Mutating a Nanobody Against a Halobacterial ArsR-Type Protein

A helix-borne asparagine, touched by four residues of a single nanobody loop, marks the site examined here. It belongs to the target, an HTH arsR-type domain-containing protein from Halobacteria. All structures and rankings below come from computation, and no affinity has been measured.

Target sequence: MADWQDDERLNATDKDILELLEAGRETRGSLVDNIGKHETTISPRLKWLREWGYVRYYHEPTGLYELADDQ

Starting nanobody: QVQLQESGGGLVQAGGSLRLSCAASGSSFILSRMGWYRQAPGKQRELVAHSFLRGVAVYADSVKGRFTISRDNAKNTVYLQMNSLKPEDTAVYYCNAARNVGADGNVDYWGQGTQVTVSS

Co-folded model of the target and the binder:
């Protein structure tokens, strides 16, 4: 279990995304609705969070994300 | 400018229940997440629960199944129903709310805290 809250690369949007994914799987649209920021803000952060190993697709064709358990 | 008004704290026996409320006033802007933190003497403040705009809730592991957070967006109010309380839940509970600022940031607001004491 990674302690992402201390990762200085993560901005406030990243931390909200990760916190929501701790509760369950979300699409980009549901993240937009719950965080209250535009998809043009959310999409790049999801891309970075995937590249940094914090987030993965649960089902890529449906656009459903989950926390990566890559420890 | 934004004020968070907490209520519902107090003394309760172990196994009992309390309901905390927190209303935000002093602004017309949307609060993206609202929730509760707690701090026991000599410990760091820790997250208890957050509720996001569409009602997705996140809980600390120590309270899952016992606490339920909810929010009323029309009133900018968040509630914490605390059931099956344990002495370990004794702490000052702080209401917290976040407002989005631009793409990458937010501003947090904090209440003054309300004491919850659970006796054995």
């Amino acid at each position: 279990m990674a302690d992402w809250q201390d990762d200085e690369r993560l901005n406030a949007t990243d931390k909200d995304i990760l916190e929501l994914l701790e509760a369950g799987r979300e699409t980009r649209g549901s993240l937009v609705d719950n965080i209250g920021k535009h998809e043009t803000t959310i999409s790049p952060r999801l891309k970075w969070l995937r590249e940094w190993g914090y987030v993965r697709y649960y089902h890529e064709p449906t656009g459903l994300y989950e926390l990566a358990d890559d420890q | 400018q934004v004020q968070l008004q907490e209520s519902g704290g107090g003394l309760v026996q172990a196994g009992g229940s309390l309901r905390l409320s927190c209303a935000a006033s002093g602004s017309s802007f949307i609060l993206s997440r609202m929730g509760w933190y707690r701090q026991a003497p000599g410990k760091q403040r820790e997250l208890v629960a957050h509720s996001f705009l569409r009602g997705v809730a996140v809980y600390a592991d120590s309270v899952k199944g016992r606490f339920t957070i909810s929010r009323d967006n029309a009133k900018n109010t968040v509630y914490l129903q605390m059931n099956s309380l344990k002495p370990e839940d004794t702490a000052v509970y702080y209401c917290n709310a976040a407002r989005n600022v631009g793409a990458d940031g937010n501003v947090d607001y904090w209440g003054q805290g309300t004491q919850v004491t659970v006796s054995s």

Both chains are numbered sequentially, without an antibody numbering scheme. The nanobody's CDR2 loop covers that asparagine, Asn34, along with target Asp16, Glu19 and Leu20. Arg33 of CDR1 forms a salt bridge with Asp16, and CDR3 reaches the target around Asn11 and Lys37. Every mutation is made in the nanobody, on the best design so far, called the template.

1. Gly55Tyr replaces a CDR2 glycine that grazes target Asn34. Predicted recognition of the target is far poorer than in the template. No reliable binding geometry emerges. The loop may need glycine's backbone freedom, or lack room for a ring.

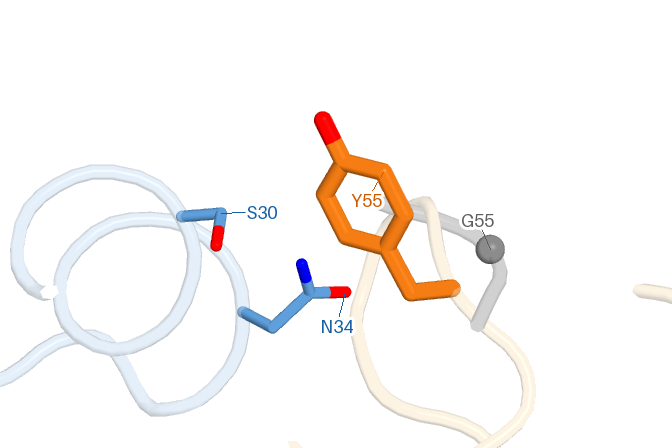
Gly55Tyr on the template's pose near target Ser30 and Asn34, with the old side chain gray, the new one orange and target residues blue. Here and below, any dashes link polar atoms that lie close in one sampled model; some don't hold up in repeat predictions, and the text doesn't count them.

2. Phe52Trp + Arg54Tyr + Val58Pro + Asn106Gln alters CDR2 and CDR3. Phe52 rests on target Asp16, Glu19, Leu20 and Asn34, while Arg54 lies against Asp33 and Asn34 and bonds to the latter through its backbone. Val58 contacts Glu19, and Asn106 brushes Ala12 and Asp16. Judged against the template, the modelled hold is much looser. Placement is uncertain. Tryptophan could crowd the site or proline distort the strand, but the effects cannot be separated.

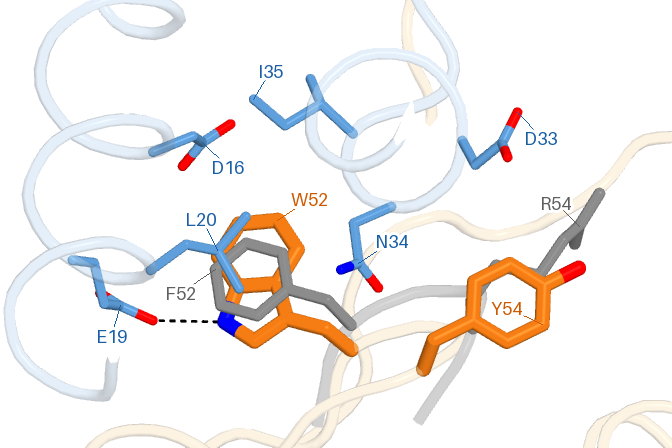
Phe52Trp and Arg54Tyr beside target Asp16, Glu19, Leu20, Asp33 and Asn34.

3. Leu53Ile + Ala57Thr + Ala98Val + Asp104Tyr changes two firm contacts. In CDR2, Leu53 packs and pairs backbones with target Asn34. In CDR3, Asp104 hydrogen-bonds to target Asn11 and pairs backbones with Ala12. Ala57 skims target Ala23, and Ala98 has no stable contact. In silico, the combination should lower affinity. The first three positions behave as before, and binder Ser32 and Val56 gain hydrogen bonds to target Ile35 and Asn34, respectively. Tyr104 leans on Asn11, Thr41 and Arg45 but loses both of the aspartate's bonds, a plausible though unisolated cause.

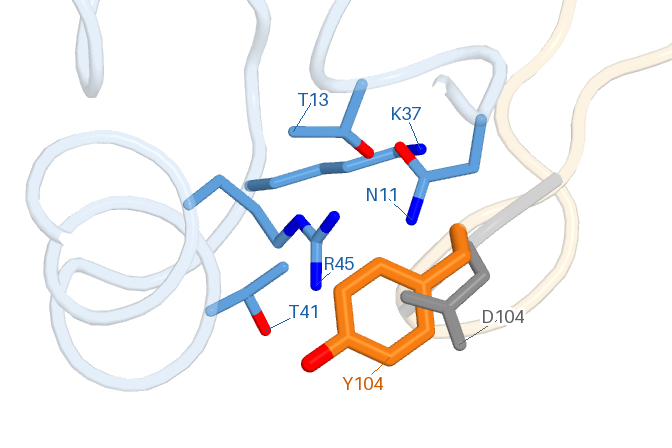
Asp104Tyr among target Asn11, Thr13, Lys37, Thr41 and Arg45.

4. Ser32Arg + Leu53His + Ala57Tyr + Asn106Asp replaces Leu53, a partner of target Asn34, and three marginal residues. Ser32 in CDR1 grazes target Asn34 and Ile35, Ala57 skims Ala23, and Asn106 brushes Ala12 and Asp16. This form is predicted to grip far less tightly. It finds no dependable position. Added bulk, or a new negative charge near target Asp16, might contribute.

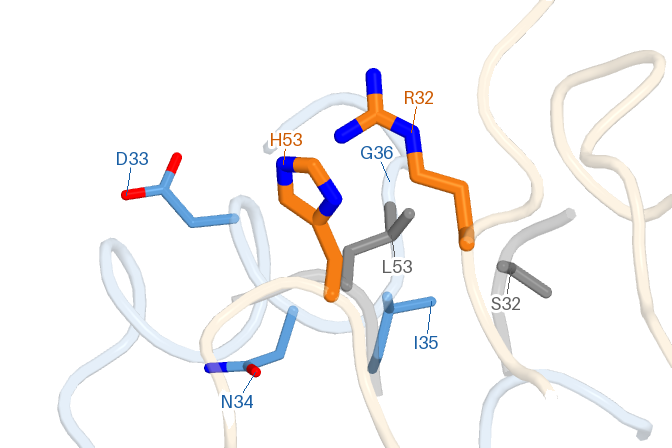
Leu53His and Ser32Arg beside target Asp33, Asn34, Ile35 and Gly36.

5. Phe52Tyr + Asn100Leu + Asp104Ile + Gly105Pro changes the ring over target Leu20 and three CDR3 residues. Asn100 hydrogen-bonds to the backbone of target Ile35 and Gly36 and lies against Lys37. Asp104 bonds to Asn11, and the Gly105 backbone to Lys37. Computed recognition falls far below the template's. The complex is unresolved. Leucine and isoleucine side chains cannot hydrogen-bond and proline restricts the backbone, so CDR3 may lose its attachments. The tyrosine cannot be judged separately.

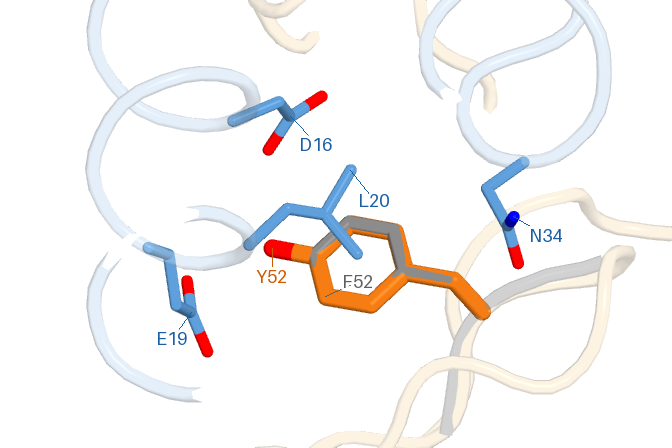
Phe52Tyr on the template's pose, with target Asp16, Glu19, Leu20 and Asn34.

6. Val56Leu lengthens a CDR2 side chain nestled against target Leu20 and Asn34. Beside the template's, its predicted hold is much looser. No trustworthy arrangement results. Both residues are hydrophobic, which suggests that valine's compact shape matters.

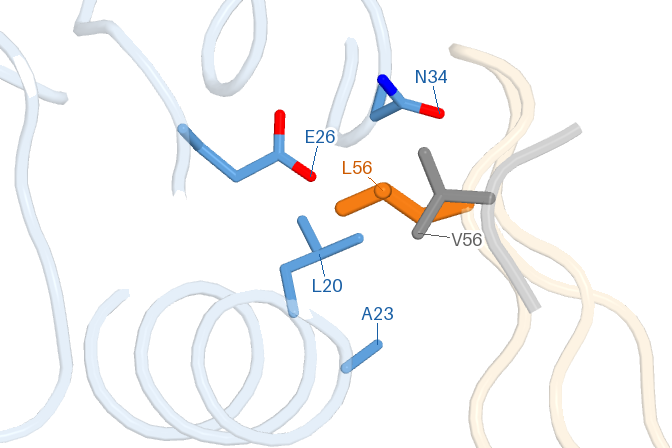
Val56Leu on the template's pose, near target Leu20, Ala23, Glu26 and Asn34.

7. His50Lys + Asn100Ile + Ala103Ser alters three hydrogen-bonding residues. His50 in CDR2 bonds to target Glu19, and Asn100 to the Ile35 and Gly36 backbone. Ala103 in CDR3 touches target Thr41 and bonds through its backbone to Thr13 and Lys37. In silico, affinity should drop sharply. Docking is inconclusive. Losing the Asn100 amide again is one possible cause among three.

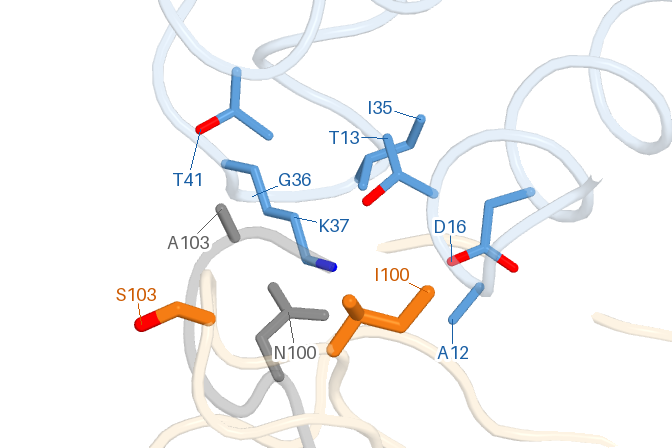
Asn100Ile and Ala103Ser on the template's pose, near target Thr13, Ile35, Gly36, Lys37 and Thr41.

8. Asp104Asn neutralizes the CDR3 residue bonded to target Asn11 and Ala12. This form is expected to grip far less tightly. It has no well-defined binding mode. Since the size scarcely changes, the carboxylate probably matters, perhaps because target Lys37 is close.

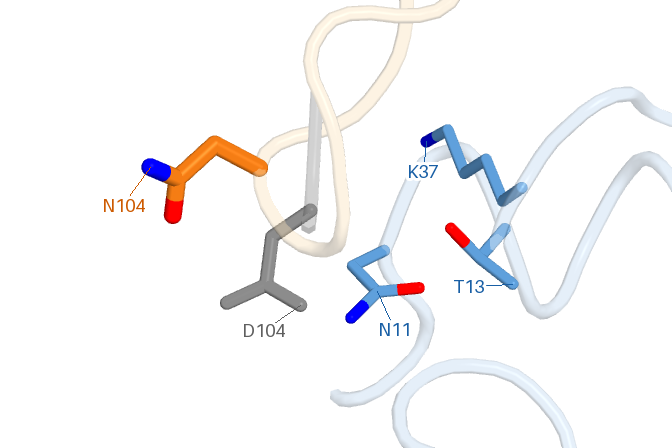
Asp104Asn on the template's pose, with target Asn11, Thr13 and Lys37.

9. Leu53Tyr puts a ring where CDR2 pairs backbones with target Asn34. Modelled recognition is much poorer than in the template. The fit cannot be established. Isoleucine kept that pairing while the histidine mutant gave no clear complex, so this position may prefer aliphatic chains to rings.

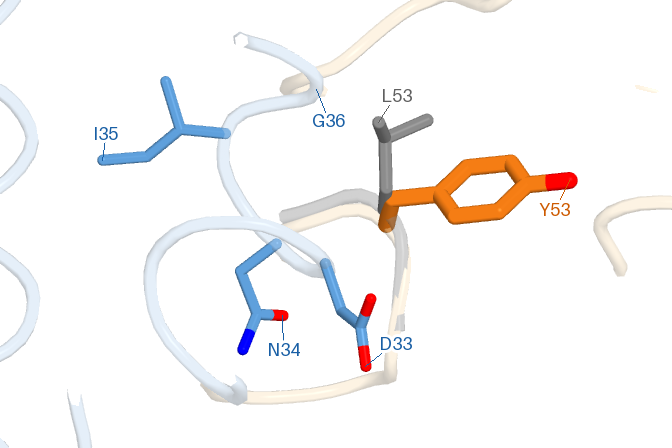
Leu53Tyr beside target Asp33, Asn34, Ile35 and Gly36.

10. Gly55Pro + Asn100Arg + Gly102Leu replaces Asn100, with its bonds to the target backbone, and two glycines. Gly55 grazes target Asn34, and Gly102 in CDR3 grazes Lys37. Relative to the template, the computed hold is far looser. No convincing complex forms. Stiffer loops or repulsion between the arginine and Lys37 could each be responsible.

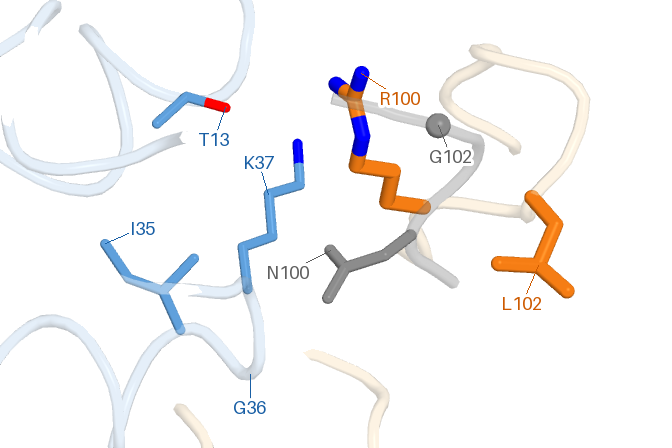
Asn100Arg and Gly102Leu on the template's pose, near target Thr13, Ile35, Gly36 and Lys37.

11. Asn100Lys changes only the amide that reaches the backbone of target Ile35 and Gly36. In silico, it should lower affinity greatly. The binding geometry is undetermined. Leucine, isoleucine and arginine here also appeared in much weaker predictions, so the short amide seems to matter beyond any effect of charge.

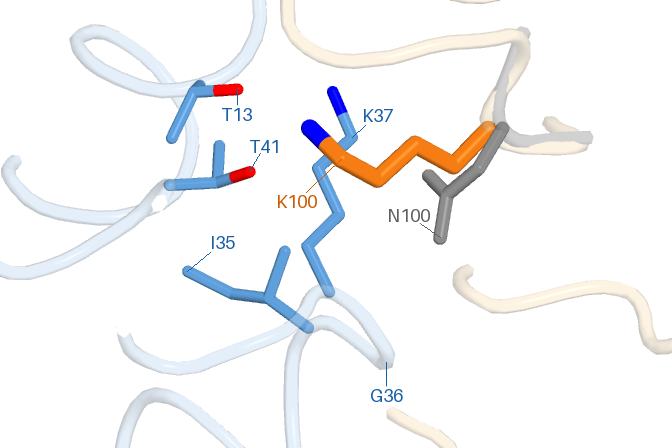
Asn100Lys on the template's pose, near target Ile35, Gly36 and Lys37.

12. Ser32Arg, now alone, enlarges the CDR1 residue that lightly touches target Asn34 and Ile35. The modelled grip is far weaker. Again no placement is reliable, and this mutation could by itself account for mutant 4. There is probably little room here.

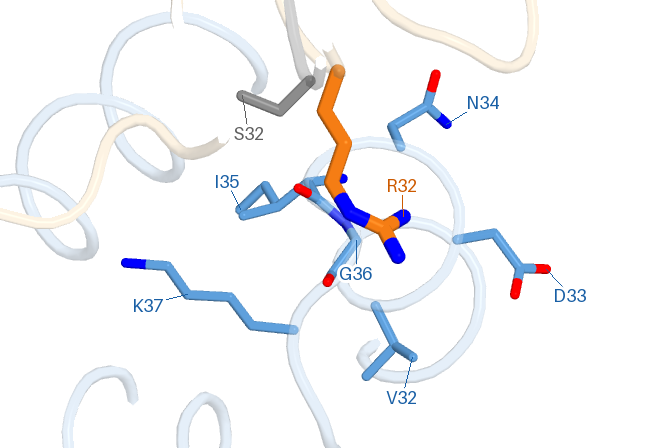
Ser32Arg on the template's pose, beside target Val32 through Lys37.

13. Asp104Trp sets a large ring in place of the carboxylate bonded to target Asn11. Predicted recognition is far poorer than in the template. No settled complex is found. Like tyrosine, isoleucine and asparagine, tryptophan lacks the negative charge this position appears to favor.

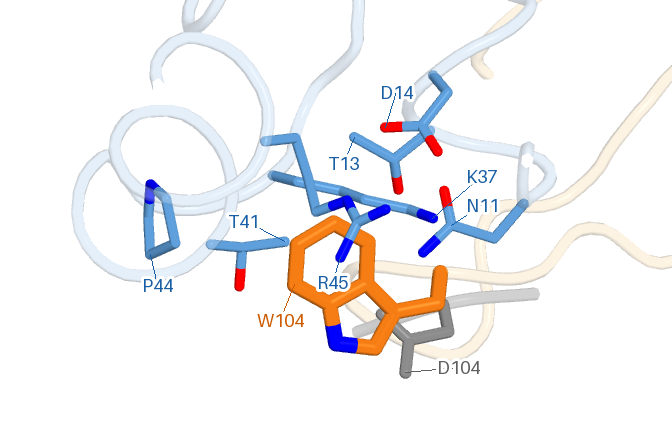
Asp104Trp on the template's pose, near target Asn11, Thr13, Lys37, Thr41 and Arg45.

14. Ser32Gly + Phe52Tyr + Arg54Gln changes three neighbors of target Asn34. Ser32 also grazes target Ile35, Phe52 covers Asp16, Glu19 and Leu20, and Arg54 contacts Asp33. Judged against the template, the predicted hold is firmer, and this mutant becomes the template. Tyr52 keeps the ring's packing and adds hydrogen bonds to Asp16 and Glu19. Gln54 preserves the arginine's contacts, and Gly32 just brushes Ile35. A hydroxyl meeting two carboxylates is the likeliest benefit, although it is not tested alone. If so, mutant 5 probably suffered from its CDR3 mutations.

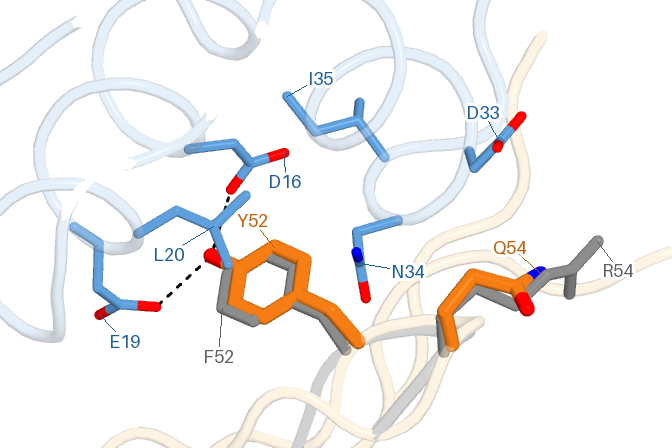
Phe52Tyr and Arg54Gln beside target Asp16, Glu19, Leu20, Asp33 and Asn34.

15. Ser28Asp + Leu53Met + Gln54Lys + Ala98Val alters two CDR2 residues bonded through their backbones to target Asn34, with Gln54 also against Asp33. Ser28 in CDR1 and Ala98 in CDR3 have no lasting target contact. In silico, the set should raise affinity, and all four mutations are carried forward. Met53 and Lys54 keep their predecessors' contacts, Asp28 and Val98 make none, and binder Val56 gains a backbone bond to Asn34. Lysine may complement Asp33, but no salt bridge appears, and the contacts do little to explain the gain.

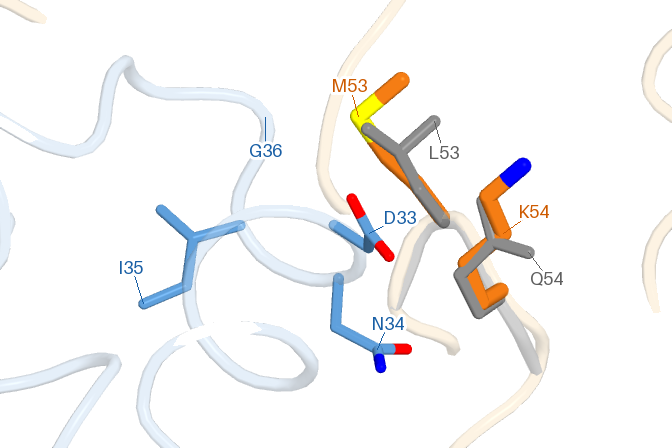
Leu53Met and Gln54Lys beside target Asp33, Asn34, Ile35 and Gly36.

16. Asn106Gln lengthens a CDR3 amide that, in the current template, hydrogen-bonds to target Lys37. This form is predicted to grip more tightly, and the mutation is kept. Gln106 retains the bond while its neighbors shift. Binder Asp104 gains a salt bridge with Lys37 and a hydrogen bond to target Thr13, Ala103 moves its backbone bond from Thr13 to Thr41, and Val56 loses its bond to Asn34. The extra methylene may let CDR3 seat better. Its presence in mutant 2 was therefore a poor guide to its effect here.

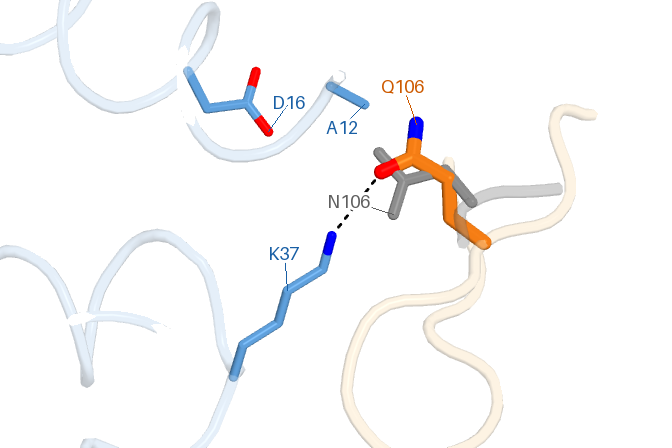
Asn106Gln near target Ala12, Asp16 and Lys37.

Mutant 16 is the best design overall, with a confidently modelled interface and a predicted ranking far above the start. It carries Ser28Asp + Ser32Gly + Phe52Tyr + Leu53Met + Arg54Lys + Ala98Val + Asn106Gln.

Final nanobody: QVQLQESGGGLVQAGGSLRLSCAASGSDFILGRMGWYRQAPGKQRELVAHSYMKGVAVYADSVKGRFTISRDNAKNTVYLQMNSLKPEDTAVYYCNAVRNVGADGQVDYWGQGTQVTVSS

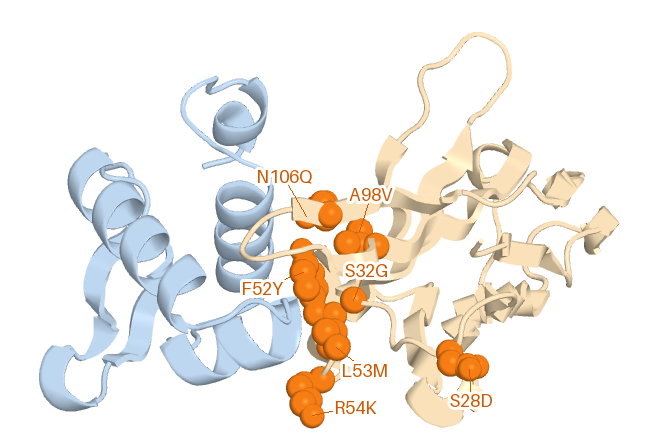
The final complex, with the target pale blue, the nanobody pale orange and side chains that differ from the start as orange spheres.

Against this target, the predictions favor a snug CDR2 and a polar CDR3. Target Asp16 and Glu19 are met by binder Arg33, His50 and Tyr52, whose ring also covers target Leu20. Around target Asn34, they favor backbone bonds from binder positions 53 and 54, with an aliphatic chain at 53, glycine at 55, valine at 56 and a small residue at 32. Binder Asn100 supplies a short amide for the target's Ile35 and Gly36 backbone, while Asp104 and Gln106 offer a carboxylate and an amide to target Lys37. The changes they disfavor are added bulk at 32, 55 or 56, rings at 53, and any tested replacement of Asn100 or Asp104.